Client: The target is an IrrE N-terminal-like domain-containing protein from Pseudomonadaceae.

Target sequence: MIVSTQKAVEFAKQALQLAWDGNLPVKPEVIAQALVVFKKDDATGAVENVPIRVRRQNSFSLGTASGQASLENTSEGWAYFCDYNGDEISYRNRFTVAHELGHVLLRHVHEGKNRLRDSTFGNSDPVERAANTFAAELIMPEQKVREMFIGSPTVQQLAEAFGVSNAAMSYRLQNLGLVR

Starting nanobody: DVQLVESGGGLVQPGGSLRLSCAASGFTSSTKGEGWFRQAPGKEREFIGAIVLSDGSTYYADSEQGRFTISRDNSKNTLYLQMNSLRPEDTAVYYCAKMGYDDDSGTFTYSTGYWGQGTLVTVSS

This is the structural model for those sequences.
Amino acid sequence: MIVSTQKAVEFAKQALQLAWDGNLPVKPEVIAQALVVFKKDDATGAVENVPIRVRRQNSFSLGTASGQASLENTSEGWAYFCDYNGDEISYRNRFTVAHELGHVLLRHVHEGKNRLRDSTFGNSDPVERAANTFAAELIMPEQKVREMFIGSPTVQQLAEAFGVSNAAMSYRLQNLGLVR
Amino acid sequence: DVQLVESGGGLVQPGGSLRLSCAASGFTSSTKGEGWFRQAPGKEREFIGAIVLSDGSTYYADSEQGRFTISRDNSKNTLYLQMNSLRPEDTAVYYCAKMGYDDDSGTFTYSTGYWGQGTLVTVSS
């Protein structure tokens, strides 16, 4: 299980290199569904190929949660699920899918803890902070932000290009050291 | 971006050997692994093995242990698959791919959507 924010950035960059087409806004549901996680079972030597799926849910199914990550055994085998609330706005949905993908790739869900429900995406929990860090890098890739920043854009122009809120983009720019 | 291009396939007799190459174009990569896959007619794509770029460690599917060897020439940015004692059931299109790797868990990640054309290996009399 990974809670290092430095490793969260590395894993987001790997996911982008593996599955992102380079277009903005980043579509984390396309990235997630293009990825397969596999590992060797040390006891049997078997190799498991576990796909990642994105599920649109609603407030009836999720209750107060904005999303969840899970590992489930289906009729087609094991799969990871990144669930989001389709009743929320689109930039919230993108962040939720990216956040839940973070839980999957950072190994926060596994057979011993096969479900994580996310209500607020707060940073007080190290596990949630790592997933938020992963999501920020995935949706607002550092290299692409730096490239576009050269043209002296407004925060609003960047937020629109990346499909995020002005607040999220402002925070991202501060974290990258591009503004105070 | 990094692109991987497979080559070296062809017709070979049973018991023969063949070396496949996978040339990477581009110089910047965030991924930490590379791997070989194959798809026989009418079958699902299957994992053959992978190499960890940082230390050269290799991992193989159980069914291919001992006959296939993965290596990498870092100066040429080229991945290789040496296949020995080839059998008719090794007939497949062979693909290489970039892979994510987590050294804490020993877990790999790969993309299903970004495969090249592959290189065809036919093992037949």
């Amino acid at each position: 299980m990974i809670v290092s924010t430095q490793k969260a950035v590395e894993f987001a960059k790997q996911a982008l290199q593996l599955a992102w087409d380079g277009n903005l806004p980043v579509k984390p549901e396309v990235i997630a569904q293009a990825l397969v996680v596999f590992k060797k079972d040390d006891a049997t030597g078997a190799v498991e190929n576990v796909p990642i799926r994105v599920r649109r849910q609603n407030s009836f199914s999720l209750g107060t949660a904005s999303g969840q990550a899970s590992l489930e055994n289906t009729s087609e085998g094991w799969a990871y699920f990144c669930d989001y609330n389709g009743d929320e706005i689109s930039y919230r949905n993108r962040f939720t899918v990216a956040h839940e993908l973070g839980h999957v790739l950072l190994r926060h869900v596994h057979e011993g803890k096969n479900r994580l429900r996310d209500s607020t995406f707060g940073n007080s929990d190290p596990v949630e902070r790592a997933a938020n860090t992963f999501a920020a890098e995935l949706i607002m890739p550092e290299q692409k932000v730096r490239e576009m920043f050269i043209g002296s854009p407004t925060v609003q122009q960047l937020a629109e290009a990346f499909g995020v809120s002005n607040a999220a983009m402002s925070y991202r720019l501060q974290n990258l050291g591009l503004v105070r | 971006d990094v692109q991987l291009v497979e080559s070296g396939g062809g017709l070979v007799q049973p018991g023969g050997s063949l070396r496949l190459s996978c040339a990477a174009s581009g110089f910047t990569s965030s991924t930490k692994g590379e791997g070989w896959f194959r798809q026989a007619p009418g079958k699902e794509r299957e994992f053959i093995g992978a190499i960890v770029l940082s230390d050269g460690s290799t991992y193989y599917a159980d069914s291919e242990q001992g006959r296939f060897t993965i290596s990498r020439d870092n100066s040429k940015n080229t991945l290789y698959l040496q296949m020995n004692s080839l059998r008719p059931e090794d007939t497949a299109v062979y693909y290489c791919a970039k892979m994510g790797y987590d050294d804490d868990s020993g877990t790999f990640t790969y993309s299903t959507g970004y495969w090249g054309q592959g290189t065809l290996v036919t093992v037949s009399s």

Consultant: All structures and binding outcomes here are computed predictions, not experimental measurements.

Client: The first round is Ser105Lys, numbering sequentially along each chain. This serine in the binder's CDR3 loop grazes target Arg107. Does the edit make a better binder?

Consultant: No, it's predicted to be about the same, so the starting design remains the current lead. Lys105 rests against target Arg107, and binder Thr107 meets target Lys39. Putting like charges together may cancel the extra packing.

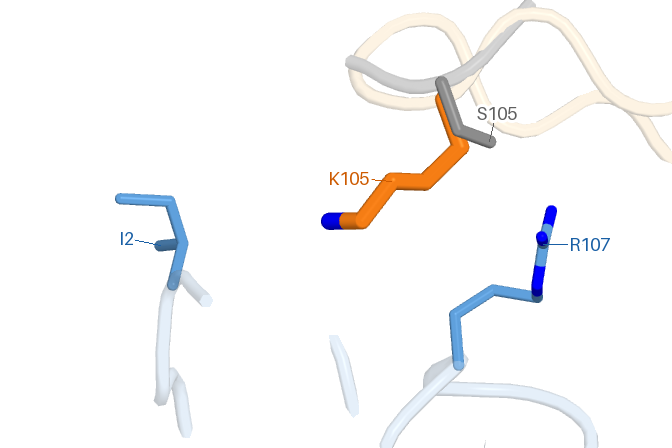
Ser105Lys near target Ile2 and Arg107, with the old side chain gray, the new one orange and target residues blue. In every panel, a dashed line is a polar contact in that particular model; the description keeps to bonds found in a majority of the models.

Client: Binder Gly33 in CDR1 has no lasting target contact, and Met99 in CDR3 only brushes target Leu18. Any binding benefit from Gly33Ala + Met99Gly?

Consultant: None. It's a large predicted liability. Neither new residue adds a contact, and binder Thr31 loses its hold on target Gln17. Removing methionine may leave the loops less supported, though either edit could be responsible.

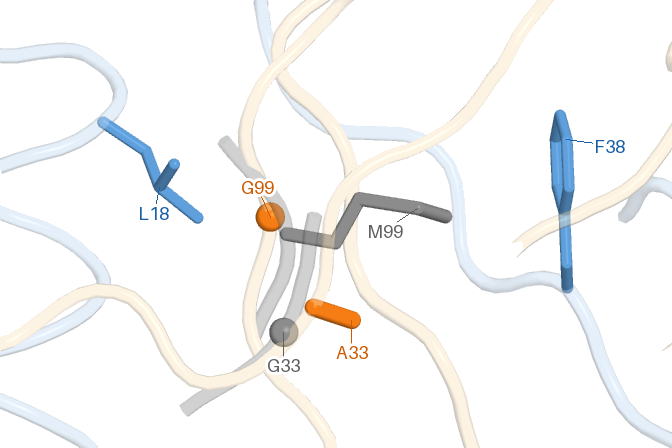
Gly33Ala + Met99Gly with target Leu18 and Phe38.

Client: Binder Ser30 lies against target Lys13, and its backbone hydrogen-bonds to target Gln17. Give a verdict on Ser30Thr: tighter, looser, or same binding?

Consultant: About the same, as modelled. Thr30 adds a hydrogen bond to Gln17 but leaves Lys13, while binder Asp103 and Asp104 lose their salt bridges to target Lys7. Gains and losses may balance.

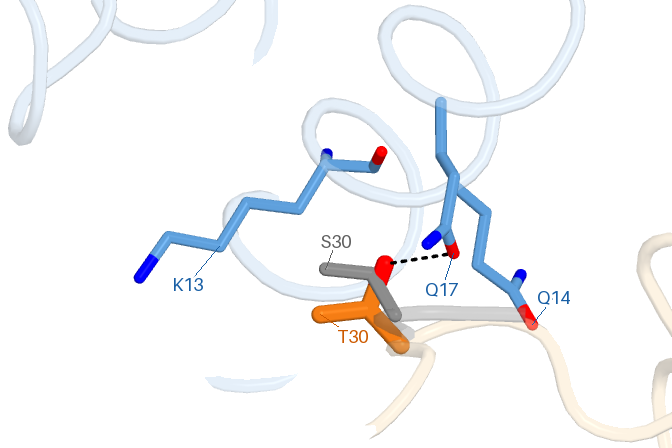
Ser30Thr beside target Lys13, Gln14 and Gln17.

Client: Binder Thr112 hydrogen-bonds to target Ala34's backbone through both its own backbone and its hydroxyl. Is Thr112Lys an upgrade?

Consultant: No, more of a predicted sidegrade. Lysine keeps the backbone pairing, bonds to target Gln33's backbone and packs against target Ala34 and Val36. Repulsion from nearby target Arg53 may offset that.

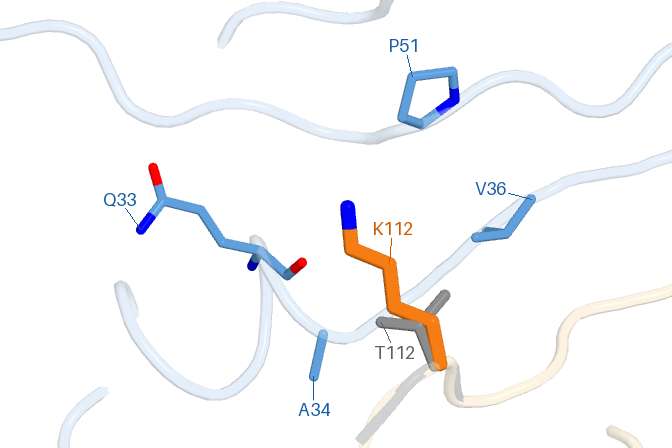
Thr112Lys with target Gln33, Ala34, Val36 and Pro51.

Client: Binder Tyr101 makes a backbone hydrogen bond to target Gln14. Does Tyr101Lys improve the binder?

Consultant: No, predicted binding hardly changes. That bond survives, although binder Asp104 loses its salt bridge to target Lys7. The ring seems dispensable, probably because the backbone makes the contact.

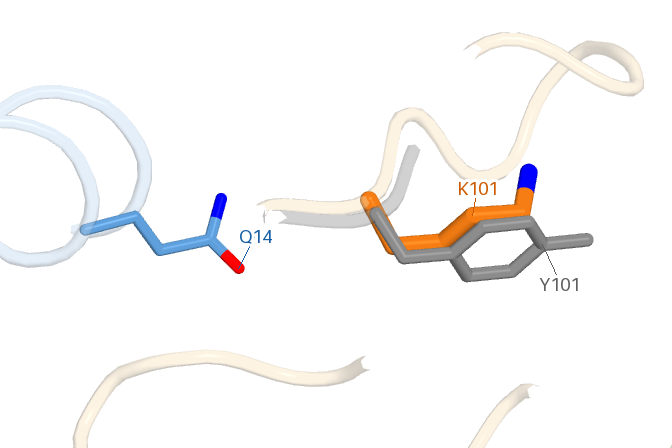
Tyr101Lys beside target Gln14.

Client: Back to binder Met99, at the edge of target Leu18. Any benefit from Met99Ile?

Consultant: None. It's a predicted liability. Isoleucine still only skims Leu18, and binder Tyr110 loses its hydrogen bond to target Asn49. Its shape may suit this spot less well, but the contacts don't establish why.

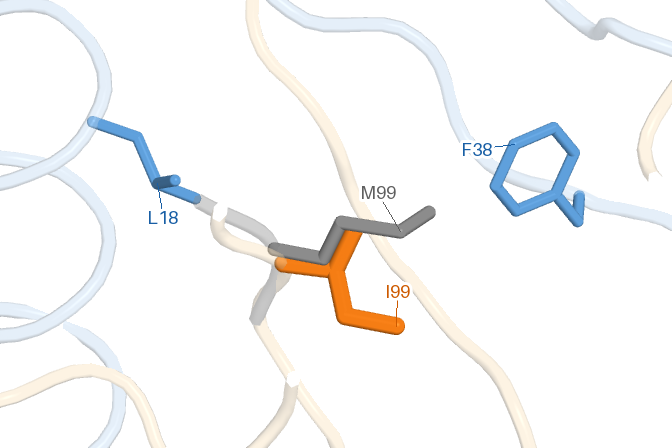
Met99Ile with target Leu18 and Phe38.

Client: Met99Val + Gly113Met changes that methionine and a binder glycine that lightly touches target Ala34. Tighter, looser, or the same?

Consultant: Tighter in the prediction, so this becomes the current lead. Met113 packs against Ala34, while Val99 remains marginal at target Leu18. Binder Thr31 gains contact with target Gln14, and binder Tyr114 with target Asp21. Added nonpolar surface at 113 is a plausible reason, but the edits aren't separated.

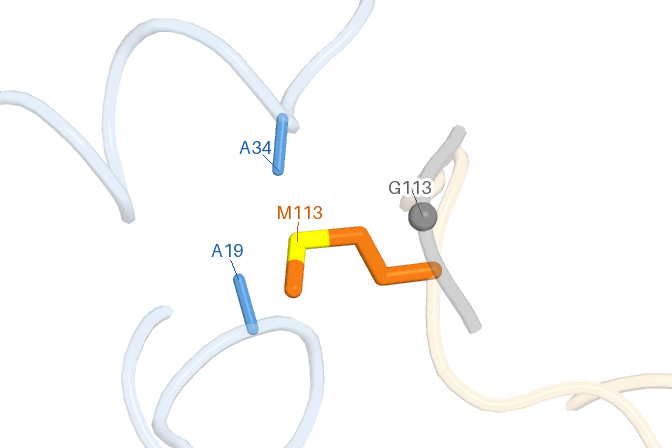
Gly113Met near target Ala19 and Ala34.

Client: Binder Val99 grazes target Leu18, Thr109 sits against target Leu18 and Leu35, and Ser111 touches Leu18 and hydrogen-bonds to its backbone. Is Val99Leu + Thr109Val + Ser111Ala an upgrade?

Consultant: No, a computed sidegrade, and the current lead stays. Leu99 reaches target Phe38 and Val109 adds target Leu105, but Ala111 cannot make serine's hydrogen bond. That loss may cancel the improved packing.

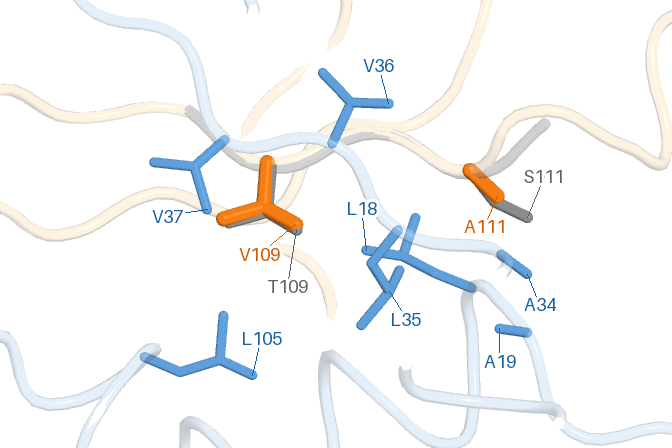
Thr109Val + Ser111Ala among target Leu18, Ala19, Leu35 and Leu105.

Client: Binder Asp102 contacts target Phe11, Thr109 meets target Leu18 and Leu35, and Met113 covers target Ala34. Does Asp102Ala + Thr109Glu + Met113Thr make a better binder?

Consultant: No, a far worse one by prediction. It has no reliable modelled placement, so its contacts can't be read. Pushing charged glutamate against leucines could be costly, though the other edits may contribute.

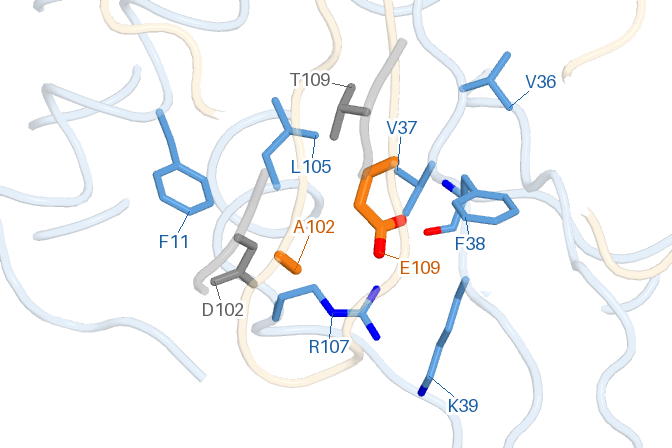
Asp102Ala + Thr109Glu laid onto the earlier design's pose, near target Phe11, Val37, Leu105 and Arg107.

Client: Binder Gly100 skims target Gln14 and Leu18. Binder Phe108 packs and pairs backbones with target Phe38, while binder Tyr114 lies against target Ala19, Trp20 and Asp21, bonding to the aspartate's backbone. Any benefit from Gly100Tyr + Phe108Tyr + Tyr114Thr?

Consultant: None. Expected binding is much weaker. Tyr100 gains contacts with target Glu10, Phe11 and Gln14, and Tyr108 preserves those with Phe38, but Thr114 loses steady contact altogether. Losing that ring, or crowding the loop at 100, may outweigh the gains.

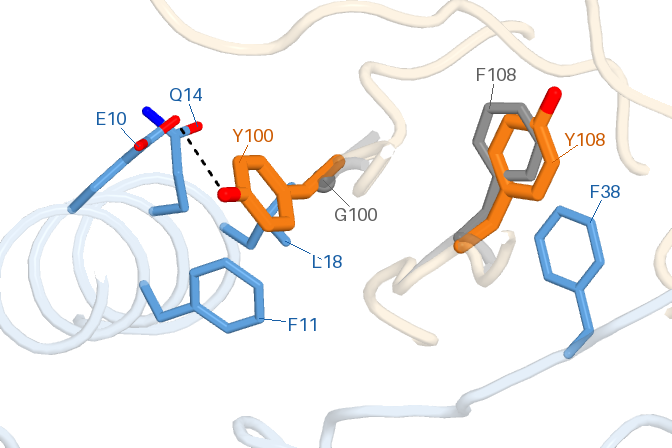
Gly100Tyr + Phe108Tyr with target Glu10, Phe11, Gln14, Leu18 and Phe38.

Client: Binder Val99 still only brushes target Leu18. What's the verdict on Val99Leu alone?

Consultant: Tighter, as predicted, and it joins the current lead. Leu99 reaches target Phe38 and binder Phe47 meets target Val47, although binder Tyr110 loses its bond to target Asn49. Leucine branches farther from the backbone than valine or isoleucine, which may place its tip against the ring. This also suggests that its earlier companion edits masked a benefit.

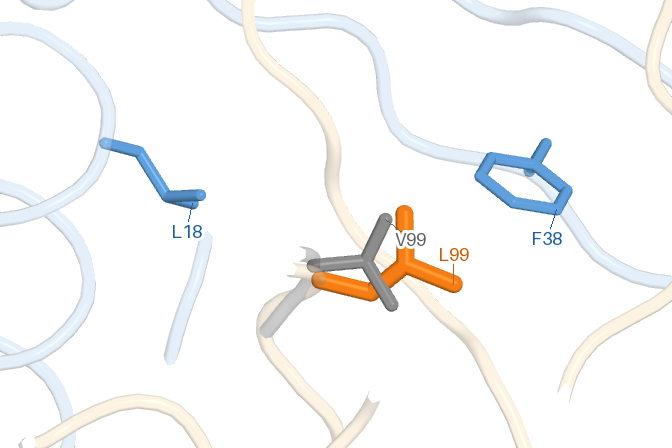
Val99Leu with target Leu18 and Phe38.

Client: Binder Asp55 in CDR2 makes no consistent target contact, while Ser111 touches target Leu18 and bonds to its backbone. Is Asp55Ser + Ser111Asn an upgrade?

Consultant: No, a steep predicted downgrade. Asn111 retains serine's contacts, but binder Leu99 leaves target Phe38, and binder Tyr114 stops packing against target Ala19 and Asp21. The larger amide may displace the loop, though Asp55Ser can't be cleared.

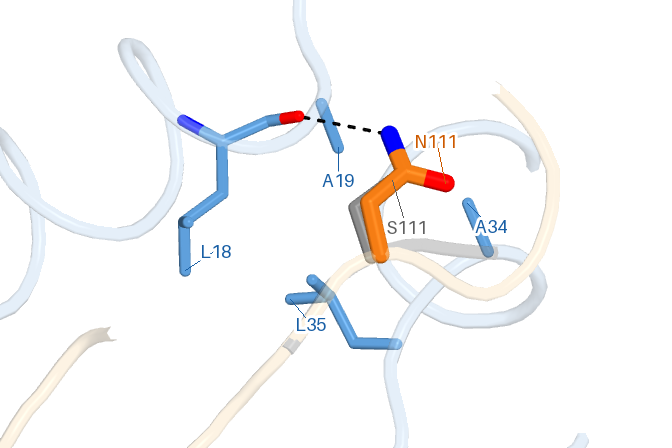
Ser111Asn among target Leu18, Ala19, Ala34 and Leu35.

Client: Binder Thr109 rests on target Leu18 and Leu35, with Ser111 also holding Leu18. Does Thr109Val + Ser111Asn make a better binder?

Consultant: No, a much worse one, as modelled. Val109 contacts target Phe11, Leu35 and Leu105. Asn111 keeps the hydrogen bond, but neither residue now packs against Leu18. Asparagine is common to this setback and the previous one, strengthening the suspicion that 111 has little room.

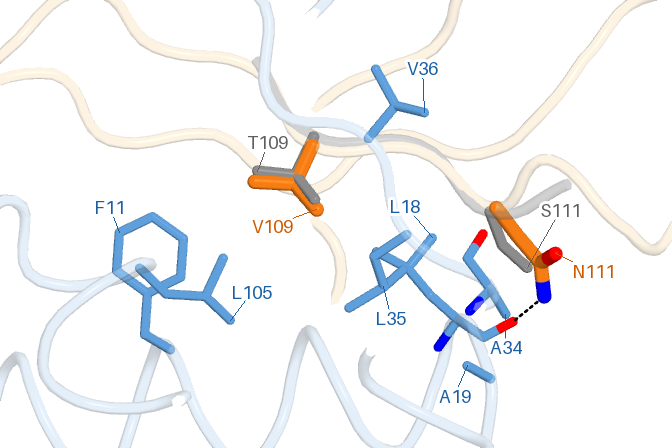
Thr109Val + Ser111Asn with target Phe11, Leu18, Leu35 and Leu105.

Client: Binder Glu34 lacks a stable target contact, Lys98 grazes target Leu18, and Thr109 meets target Leu18 and Leu35. Give a verdict on Glu34Met + Lys98Ile + Thr109Val.

Consultant: Tighter by prediction, and all three enter the current lead. Ile98 packs against target Gln17 and Leu18, Val109 keeps both leucines, and Met34 still has no steady contact. Binder Val2 and Thr28 gain contacts with Gln17 as binder Ser29 and Ser30 lose bonds to it. More nonpolar surroundings probably suit Leu18, but no single edit can take the credit.

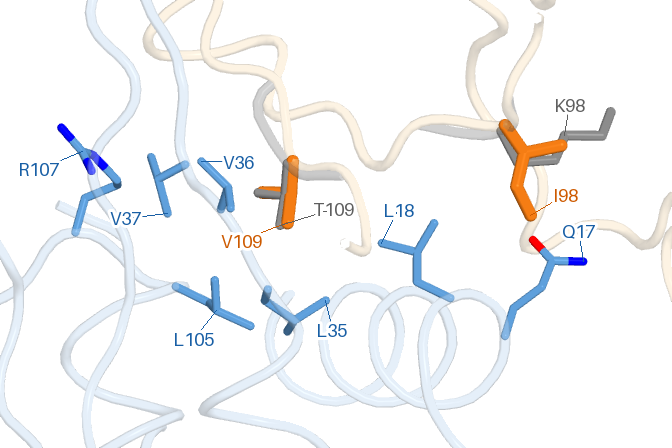
Lys98Ile + Thr109Val with target Gln17, Leu18, Leu35 and Leu105.

Client: Binder Gly100 makes only glancing contact with target Gln14 and Leu18. Is Gly100Lys an upgrade?

Consultant: No, a large predicted downgrade. Lys100 packs against Gln14, but binder Lys32 loses that contact. Target Gln17 also loses binder Val2's packing and binder Thr31's backbone bond. As may have happened with tyrosine, a bulky replacement seems to disturb the neighbouring CDR1 loop.

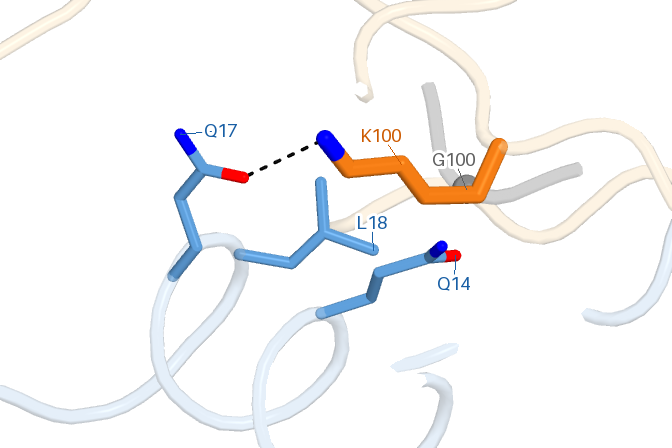
Gly100Lys beside target Gln14, Gln17 and Leu18.

Client: Which design comes out best overall?

Consultant: The one carrying Glu34Met + Lys98Ile + Met99Leu + Thr109Val + Gly113Met. It is predicted to bind far better than the start, with a confidently modelled interface.

Final sequence: DVQLVESGGGLVQPGGSLRLSCAASGFTSSTKGMGWFRQAPGKEREFIGAIVLSDGSTYYADSEQGRFTISRDNSKNTLYLQMNSLRPEDTAVYYCAILGYDDDSGTFVYSTMYWGQGTLVTVSS

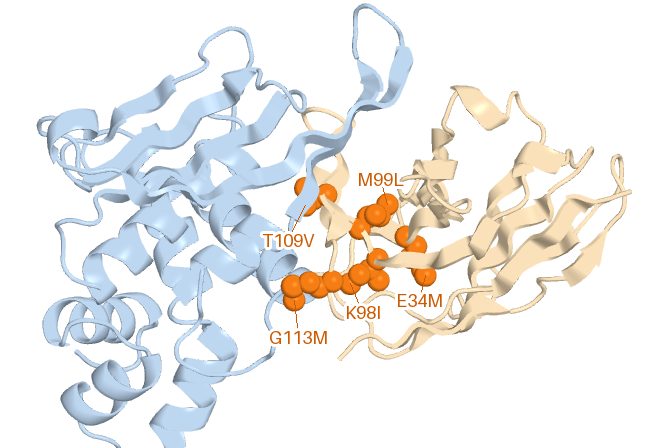
The final complex, with the target pale blue, the binder pale orange and side chains that differ from the start as orange spheres.

Client: What does this target want from a binder?

Consultant: The predictions favor a CDR3 whose Phe108, Tyr110 and Thr112 pair backbones with target Phe38, Val36 and Ala34, surrounded by nonpolar packing. Binder Leu99 against target Phe38 has the clearest support. Binder Ile98 and Val109 around target Leu18, and Met113 on target Ala34, are supported only in combinations. Polar contacts from CDR1 to target Gln17, and from the binder's backbone at 101 to target Gln14, extend the interface.

They also favor keeping binder Gly100 and, less certainly, a small hydrogen-bonding serine at 111 and an aromatic ring at 114. Avoid bulk at 100 and isoleucine at 99, and probably glycine at 99, asparagine at 111 and a negative charge at 109. Lysine at 101, 105 or 112 brings no predicted gain, even where it adds contacts.